The starting design is a 116-residue nanobody that sits against a largely helical patch of a HEAT repeat domain-containing protein from Chryseobacterium, mainly through CDR1 and CDR2.

Target: MEYKNYNYKNKSEVIKMLENNQNVIEVIIGAINGIDDQKWLEEICIEYILDEDFGIARTAIYGIGDIARIYNNLMNKKIIQDRFNQVKNEKLKFVIQEVNEDLDIFLK

Starting nanobody: QLQLVESGGGLVQAGGSMRLSCAASGTFSKRIMGWHRQAPGKQRELVAKIFIDYAEYDDSVKGRFTISRDNTKNTVYLQMNSLKVEDTAVYYCAAAKTSGNEWGYWGQGTQVTVSS

Modelled complex:
Amino acid sequence: MEYKNYNYKNKSEVIKMLENNQNVIEVIIGAINGIDDQKWLEEICIEYILDEDFGIARTAIYGIGDIARIYNNLMNKKIIQDRFNQVKNEKLKFVIQEVNEDLDIFLK
Amino acid sequence: QLQLVESGGGLVQAGGSMRLSCAASGTFSKRIMGWHRQAPGKQRELVAKIFIDYAEYDDSVKGRFTISRDNTKNTVYLQMNSLKVEDTAVYYCAAAKTSGNEWGYWGQGTQVTVSS
């Protein structure tokens, strides 16, 4: 425990932490806040949309909304919607609905 | 149970190129995927691995081999260029268990033979 930097700027550092399955929620949030690479950030979130851990999956889904807000675009729209359609957890479906409403605002 | 199927191996002349494919029976999201090889009389060795878009290579293949993946097809590739006779081996696709670098799933292998 200790390093509370949720503003990562190094892709290799993020990948290393994710490989070790450590602090995944904080790492996803920190990457979105610190790395300016829309495609790469979307790919990270896509990996976790279907995670068995509710908190991780929710974070990835909200992360898609955050990326869309930041960039006013999504590069992987079809893949993202395909993954959203595979989510079975009812509470996560409400999260997806909220994010899709936001996407309607942020995307043309 | 994740199943891995390699394809693309065969005979190639030294200096040539070949692309191996590894199709997974299900998603490999959040998994480390890798290519290993085993030459006659040698231990199986890691050639390349990939997690998301981050790749690492054995020194003997750096600059010649490229690992990549296609999320939509659940497929991992190994592009092999400037092939040498020393690259002759059975090539295996592998997937890590749920986390870490422990290889839990293996394909049956595809033979790559590089002739001089």

All structures and binding outcomes here are computed predictions, not measurements. Numbering runs sequentially along each chain and follows no antibody scheme.

The binder's Ile32, Phe51, Ile52 and Tyr54 cover a surface formed by target Ile15, Leu18, Glu19, Ile44 and Glu47. Binder Lys30 and Arg69 form salt bridges with target Asp51 and Glu47, respectively.

The first mutant combines I32L and F51N. Binder Ile32 rests on target Glu19, and Phe51 on target Ile15, Leu18 and Glu19. With both installed, the nanobody is predicted to be an inferior binder. No reliable pose emerges; losing aromatic cover over a hydrophobic patch is a plausible cause, though either edit could be responsible.

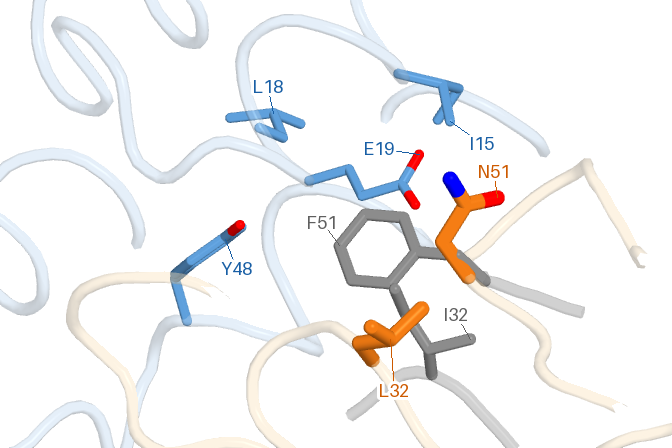
F51N and I32L, with old side chains gray, new ones orange, and target Ile15, Leu18, Glu19 and Tyr48 blue. In every panel, a dashed line is a polar contact in that particular model; the discussion ignores those that don't recur across predictions.

The starting design remains the template, the best so far, and F51Y adds a hydroxyl to that same ring. The predicted effect on binding is unfavorable. The placement is again uncertain, perhaps because the patch accommodates polar groups poorly.

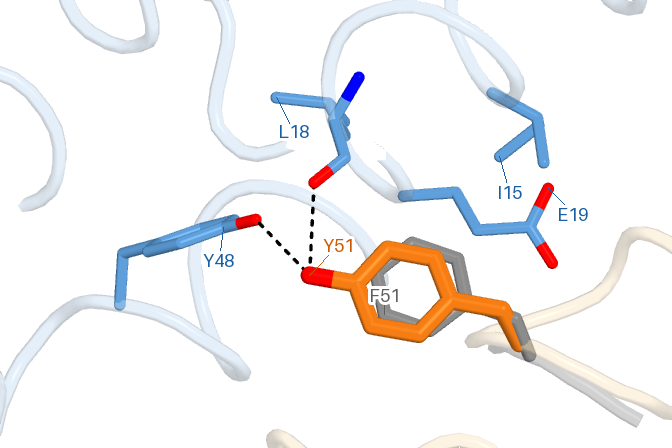
F51Y beside target Ile15, Leu18, Glu19 and Tyr48.

F28L and R31E change two CDR1 residues that lack steady target contacts. This mutant shows a computed gain in affinity and becomes the template. Leu28 and Glu31 make backbone hydrogen bonds to target Arg83 and Glu47, respectively, and binder Thr27 now engages target Leu50, Arg83 and Gln86, although Phe51 leaves target Ile15. Since the new residues bond through their backbone, the benefit probably lies in how the loop sits.

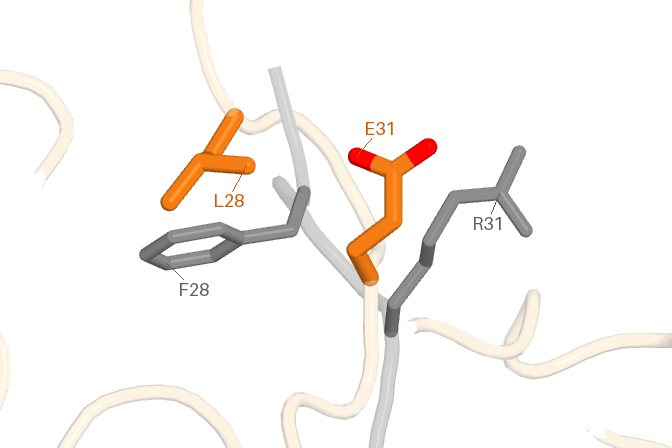
F28L and R31E, with no target residue near enough to draw.

L28I moves the side-chain branch of the residue whose backbone binds target Arg83. It renders the modelled binder far less sticky, with no dependable pose. Branching next to the backbone may disfavor the loop's bound shape.

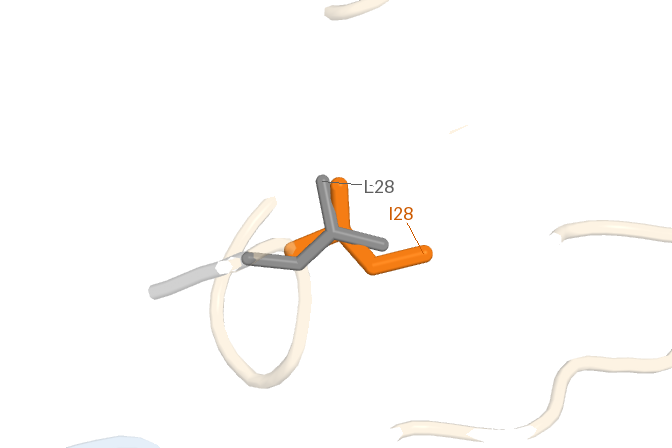
L28I laid onto the template's pose, with no target residue close by.

Next come L28F and S29D, where Leu28 bonds to target Arg83 and Ser29 to the backbone of target Glu47. If both are engineered in, the target is expected to find a looser partner. Asp29 gains a salt bridge to target Arg83 but lies against the like-charged Glu47, which Phe28 only grazes. Binder Thr27 and Glu31 lose their hydrogen bonds, probably outweighing the gain.

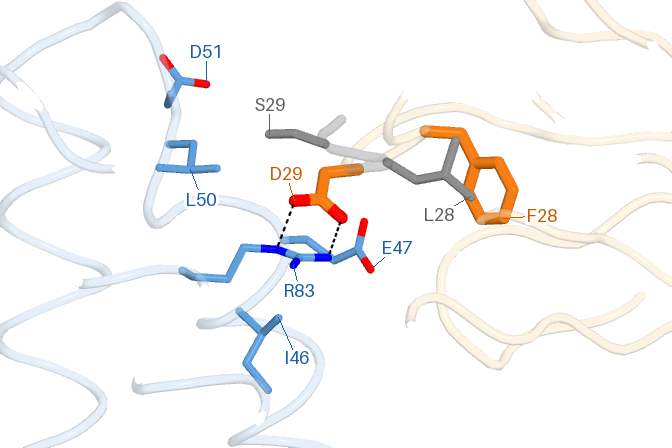
S29D and L28F near target Glu47, Leu50, Asp51 and Arg83.

S29L and K30L replace two residues that hydrogen-bond to target Glu47; the lysine also meets target Tyr48 and Asp51. Against the template, the pair is predicted to give a much poorer binder. There is no trustworthy pose to inspect, but two leucines may suit this acidic surface badly.

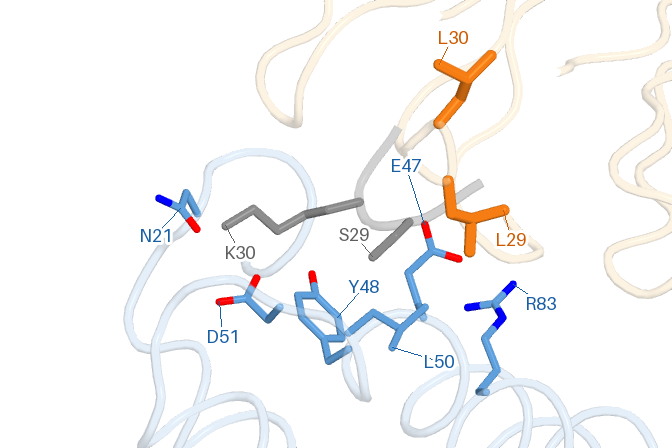
K30L and S29L laid onto the template's pose, near target Glu47, Tyr48 and Asp51.

D53S arrives with S99G. Binder Asp53 hydrogen-bonds to target Trp40 while lying near Glu43, and Ser99 in CDR3 brushes target Asn21. With these installed, the nanobody is predicted to be a superior binder, and both carry forward. Ser53 hydrogen-bonds to target Glu43, and Gly99 pairs backbone to backbone with target Glu19. Relieved repulsion, a closer CDR3 approach or both could explain it, despite binder Lys49 losing its salt bridge to Glu19 and Ile52 leaving target Ile15.

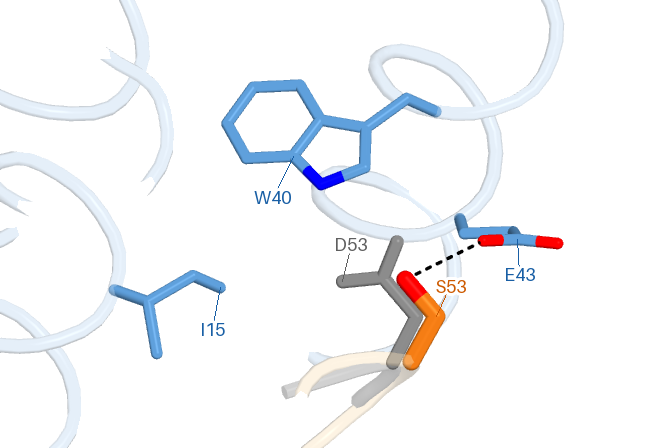
D53S beside target Ile15, Trp40 and Glu43.

I52E and T98R put charges where Ile52 lies across target Glu43, Ile44 and Glu47, and Thr98 touches target Glu19. The computed effect is strongly unfavorable, and no convincing pose remains. A carboxylate between two glutamates is a natural suspect, but the arginine is not tested separately.

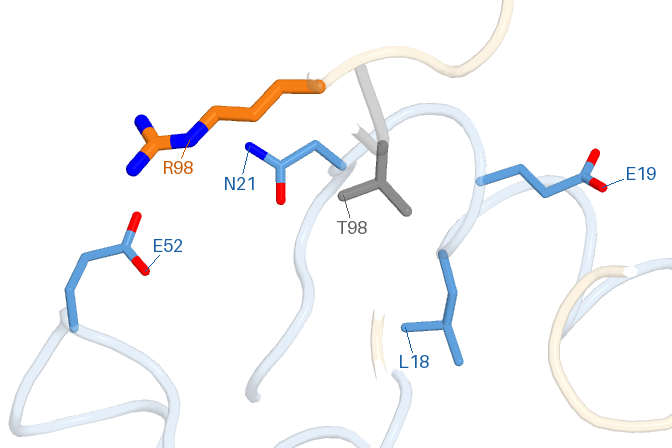
T98R laid onto the template's pose, near target Leu18, Glu19 and Asn21.

L28K places a positive charge on the residue that bonds to target Arg83. The mutant shows a predicted loss in affinity. Lys28 holds no stable contact and binder Thr27 loses its partners, although the salt bridge from Lys49 to target Glu19 returns. Leucine seems to help position this stretch of CDR1.

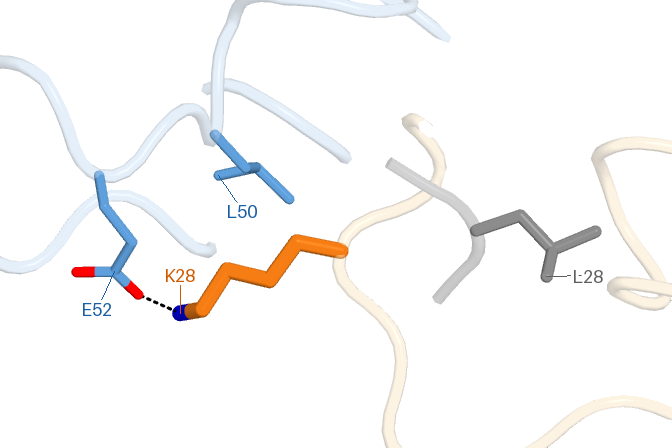
L28K with the template laid onto the new pose, near target Leu50 and Glu52.

K30G removes the side chain that lies on target Tyr48 and pairs with Asp51. It makes the modelled binder stickier and joins the template. Gly30 keeps the backbone hydrogen bond to target Glu47, while binder Tyr54 gains contact with target Trp40, and Thr72 with target Ile79. Glycine may let the loop settle in a way worth more than the salt bridge.

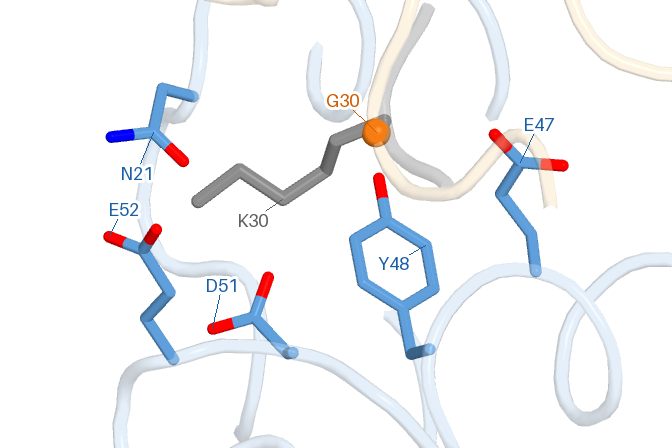
K30G near target Glu47, Tyr48 and Asp51.

L28F and S53K alter the residues bonded to target Arg83 and Glu43, respectively. With these built in, the target is expected to find a far looser partner. The nanobody docks differently, with Phe28 disengaged and Lys53 reaching target Glu47 and Asp51. A new salt bridge to that aspartate apparently cannot make up for the original arrangement.

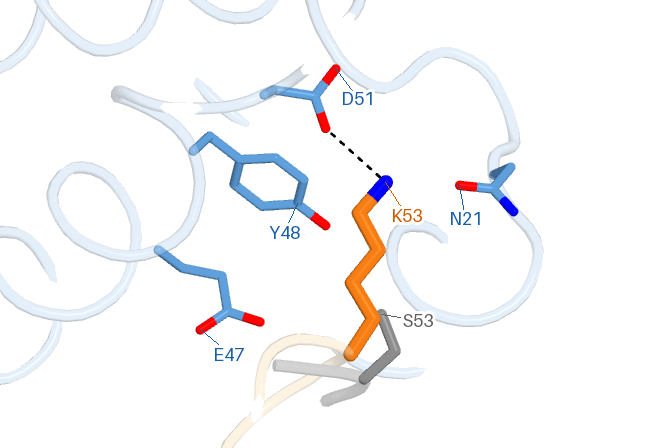
S53K with the template laid onto the new pose, near target Glu47, Tyr48 and Asp51.

T27D replaces the threonine that nestles against target Leu50 and Arg83 and hydrogen-bonds to Gln86. Compared with the template, it is predicted to leave a much poorer binder, with no settled pose. Despite the nearby arginine, the site probably prefers threonine's mix of methyl and hydroxyl to a charge.

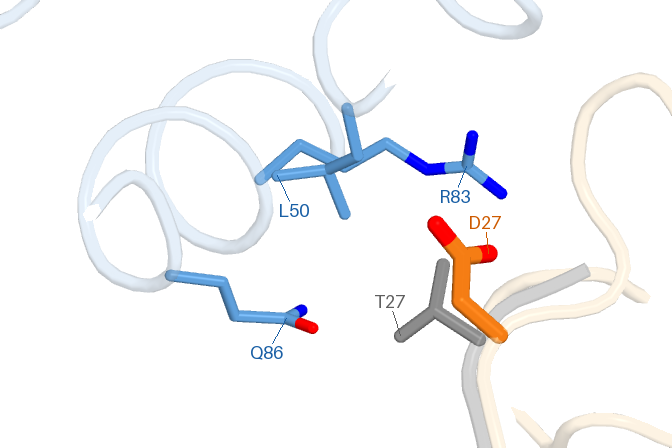
T27D laid onto the template's pose, beside target Leu50, Arg83 and Gln86.

L28Y and T98Y bring aromatic rings to the positions contacting target Arg83 and Glu19. With both installed, the model gives a far inferior binder that cannot be placed reliably. Bulk in either loop could be the cause.

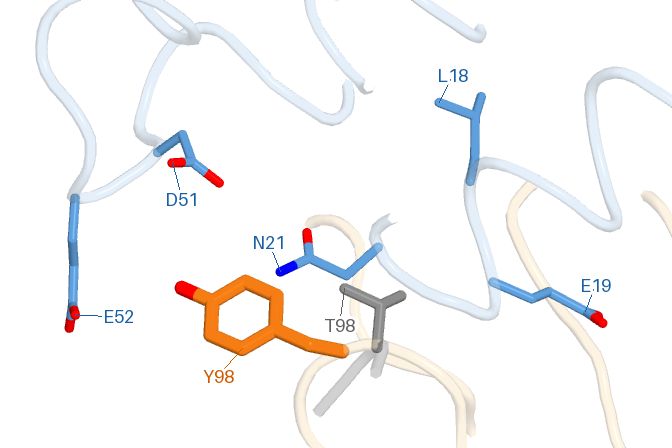
T98Y laid onto the template's pose, near target Leu18, Glu19 and Asn21.

E31R restores the starting arginine where the backbone of Glu31 bonds to target Glu47. Its predicted effect is strongly unfavorable. Arg31 scarcely reaches Glu47, binder Thr27 trades its usual partners for target Glu52, and Ser29 picks up target Asp51. This single reversal shows that Glu31 matters in its own right, probably by keeping CDR1 aligned, though the contacts do not reveal how its side chain does so.

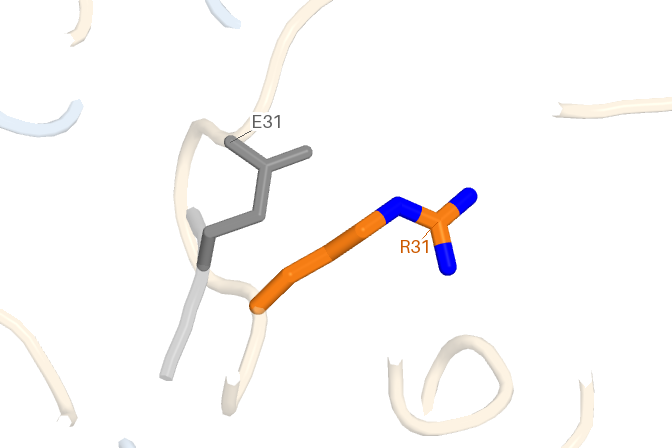
E31R, with no target residue near enough to draw.

Y54S trims away a CDR2 ring that touches target Ile15 and Trp40 and hydrogen-bonds to the latter. The mutant shows a computed gain in affinity and becomes the template. Ser54 still touches Ile15, and binder Phe51 regains its contact there. The smaller residue may let the phenylalanine seat better.

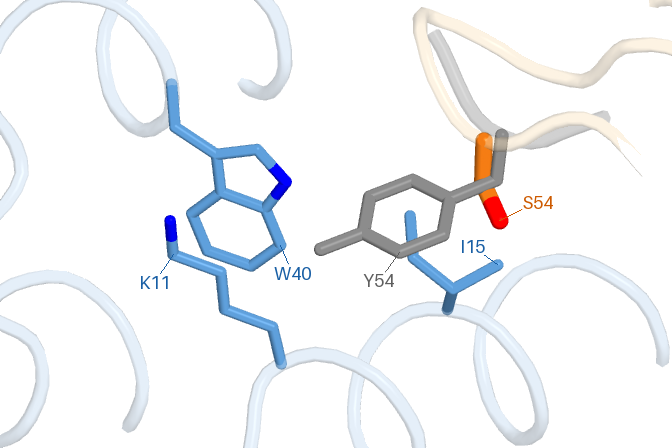
Y54S beside target Lys11, Ile15 and Trp40.

G99F adds a large side chain where glycine pairs with the backbone of target Glu19. It leaves the modelled binder much less sticky. Phe99 leans on target Asn21, but the backbone pairing disappears, as do the contacts of binder Glu31 and Phe51 with target Glu47. The ring probably prevents a close approach.

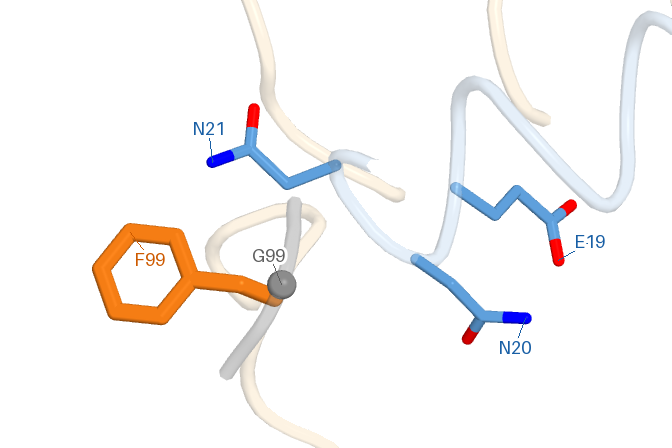
G99F beside target Glu19, Asn20 and Asn21.

S29D and G30H change two neighbors that hydrogen-bond to target Glu47. Against the template, they are predicted to make a far poorer binder. His30 bonds to target Glu47 and Asp51 and lies on Tyr48, whereas Asp29 only skims the surface. Losing the serine's bond and adding charge near target acids may outweigh those contacts, though the histidine could also be costly.

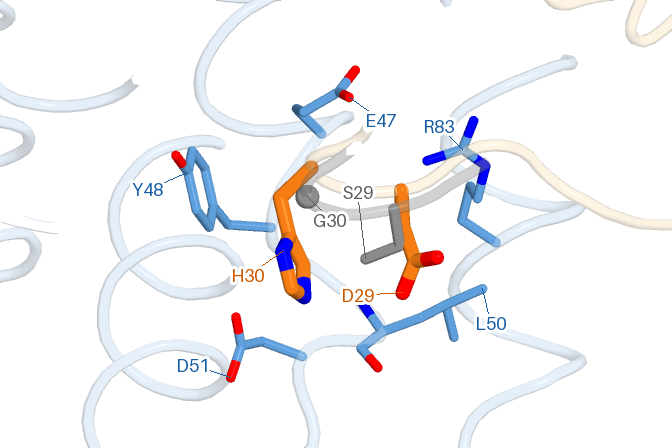
G30H and S29D near target Glu47, Tyr48, Leu50 and Asp51.

The best design overall is the Y54S mutant, which also carries F28L, K30G, R31E, D53S and S99G. It is predicted to bind far better than the start, with a confidently modelled interface.

Final nanobody: QLQLVESGGGLVQAGGSMRLSCAASGTLSGEIMGWHRQAPGKQRELVAKIFISSAEYDDSVKGRFTISRDNTKNTVYLQMNSLKVEDTAVYYCAAAKTGGNEWGYWGQGTQVTVSS

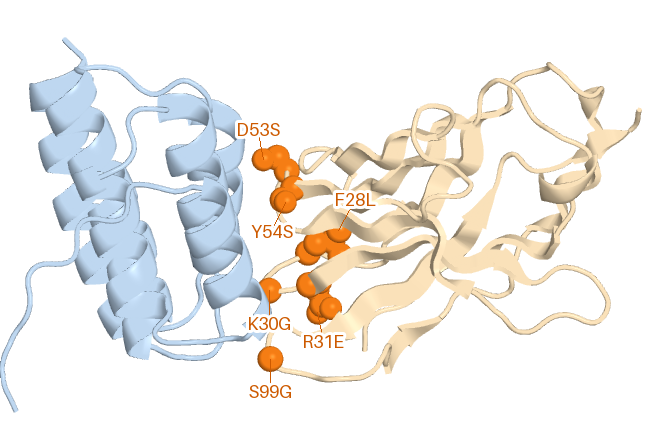
The final complex, with the target pale blue, the binder pale orange and side chains that differ from the start as orange spheres.

The predictions favor a binder whose CDR1 lays its backbone against target Glu47 and Arg83. In that loop they prefer threonine at 27 for packing and hydrogen bonding, leucine at 28, a small hydroxyl at 29, glycine at 30 and glutamate at 31. In CDR2 they favor hydrophobic Phe51 and Ile52 over target Ile15, Leu18 and Ile44, followed by small, neutral serines at 53 and 54. Binder Ile32, a compact Thr98 and Gly99 gather around target Glu19, while framework Arg69 pairs with target Glu47 and Thr72 rests on target Ile79.

They disfavor polar replacements for binder Phe51, aspartate at 27, arginine at 31, bulk at 99 and even an isomer of Leu28. On the weaker evidence of paired edits, they also argue against acids at 29 or 52, lysine at 53 and large residues at 30 or 98. Although this surface is acidic, no mutant that adds lysine or arginine improves predicted binding, and close backbone fit appears to matter more than extra salt bridges.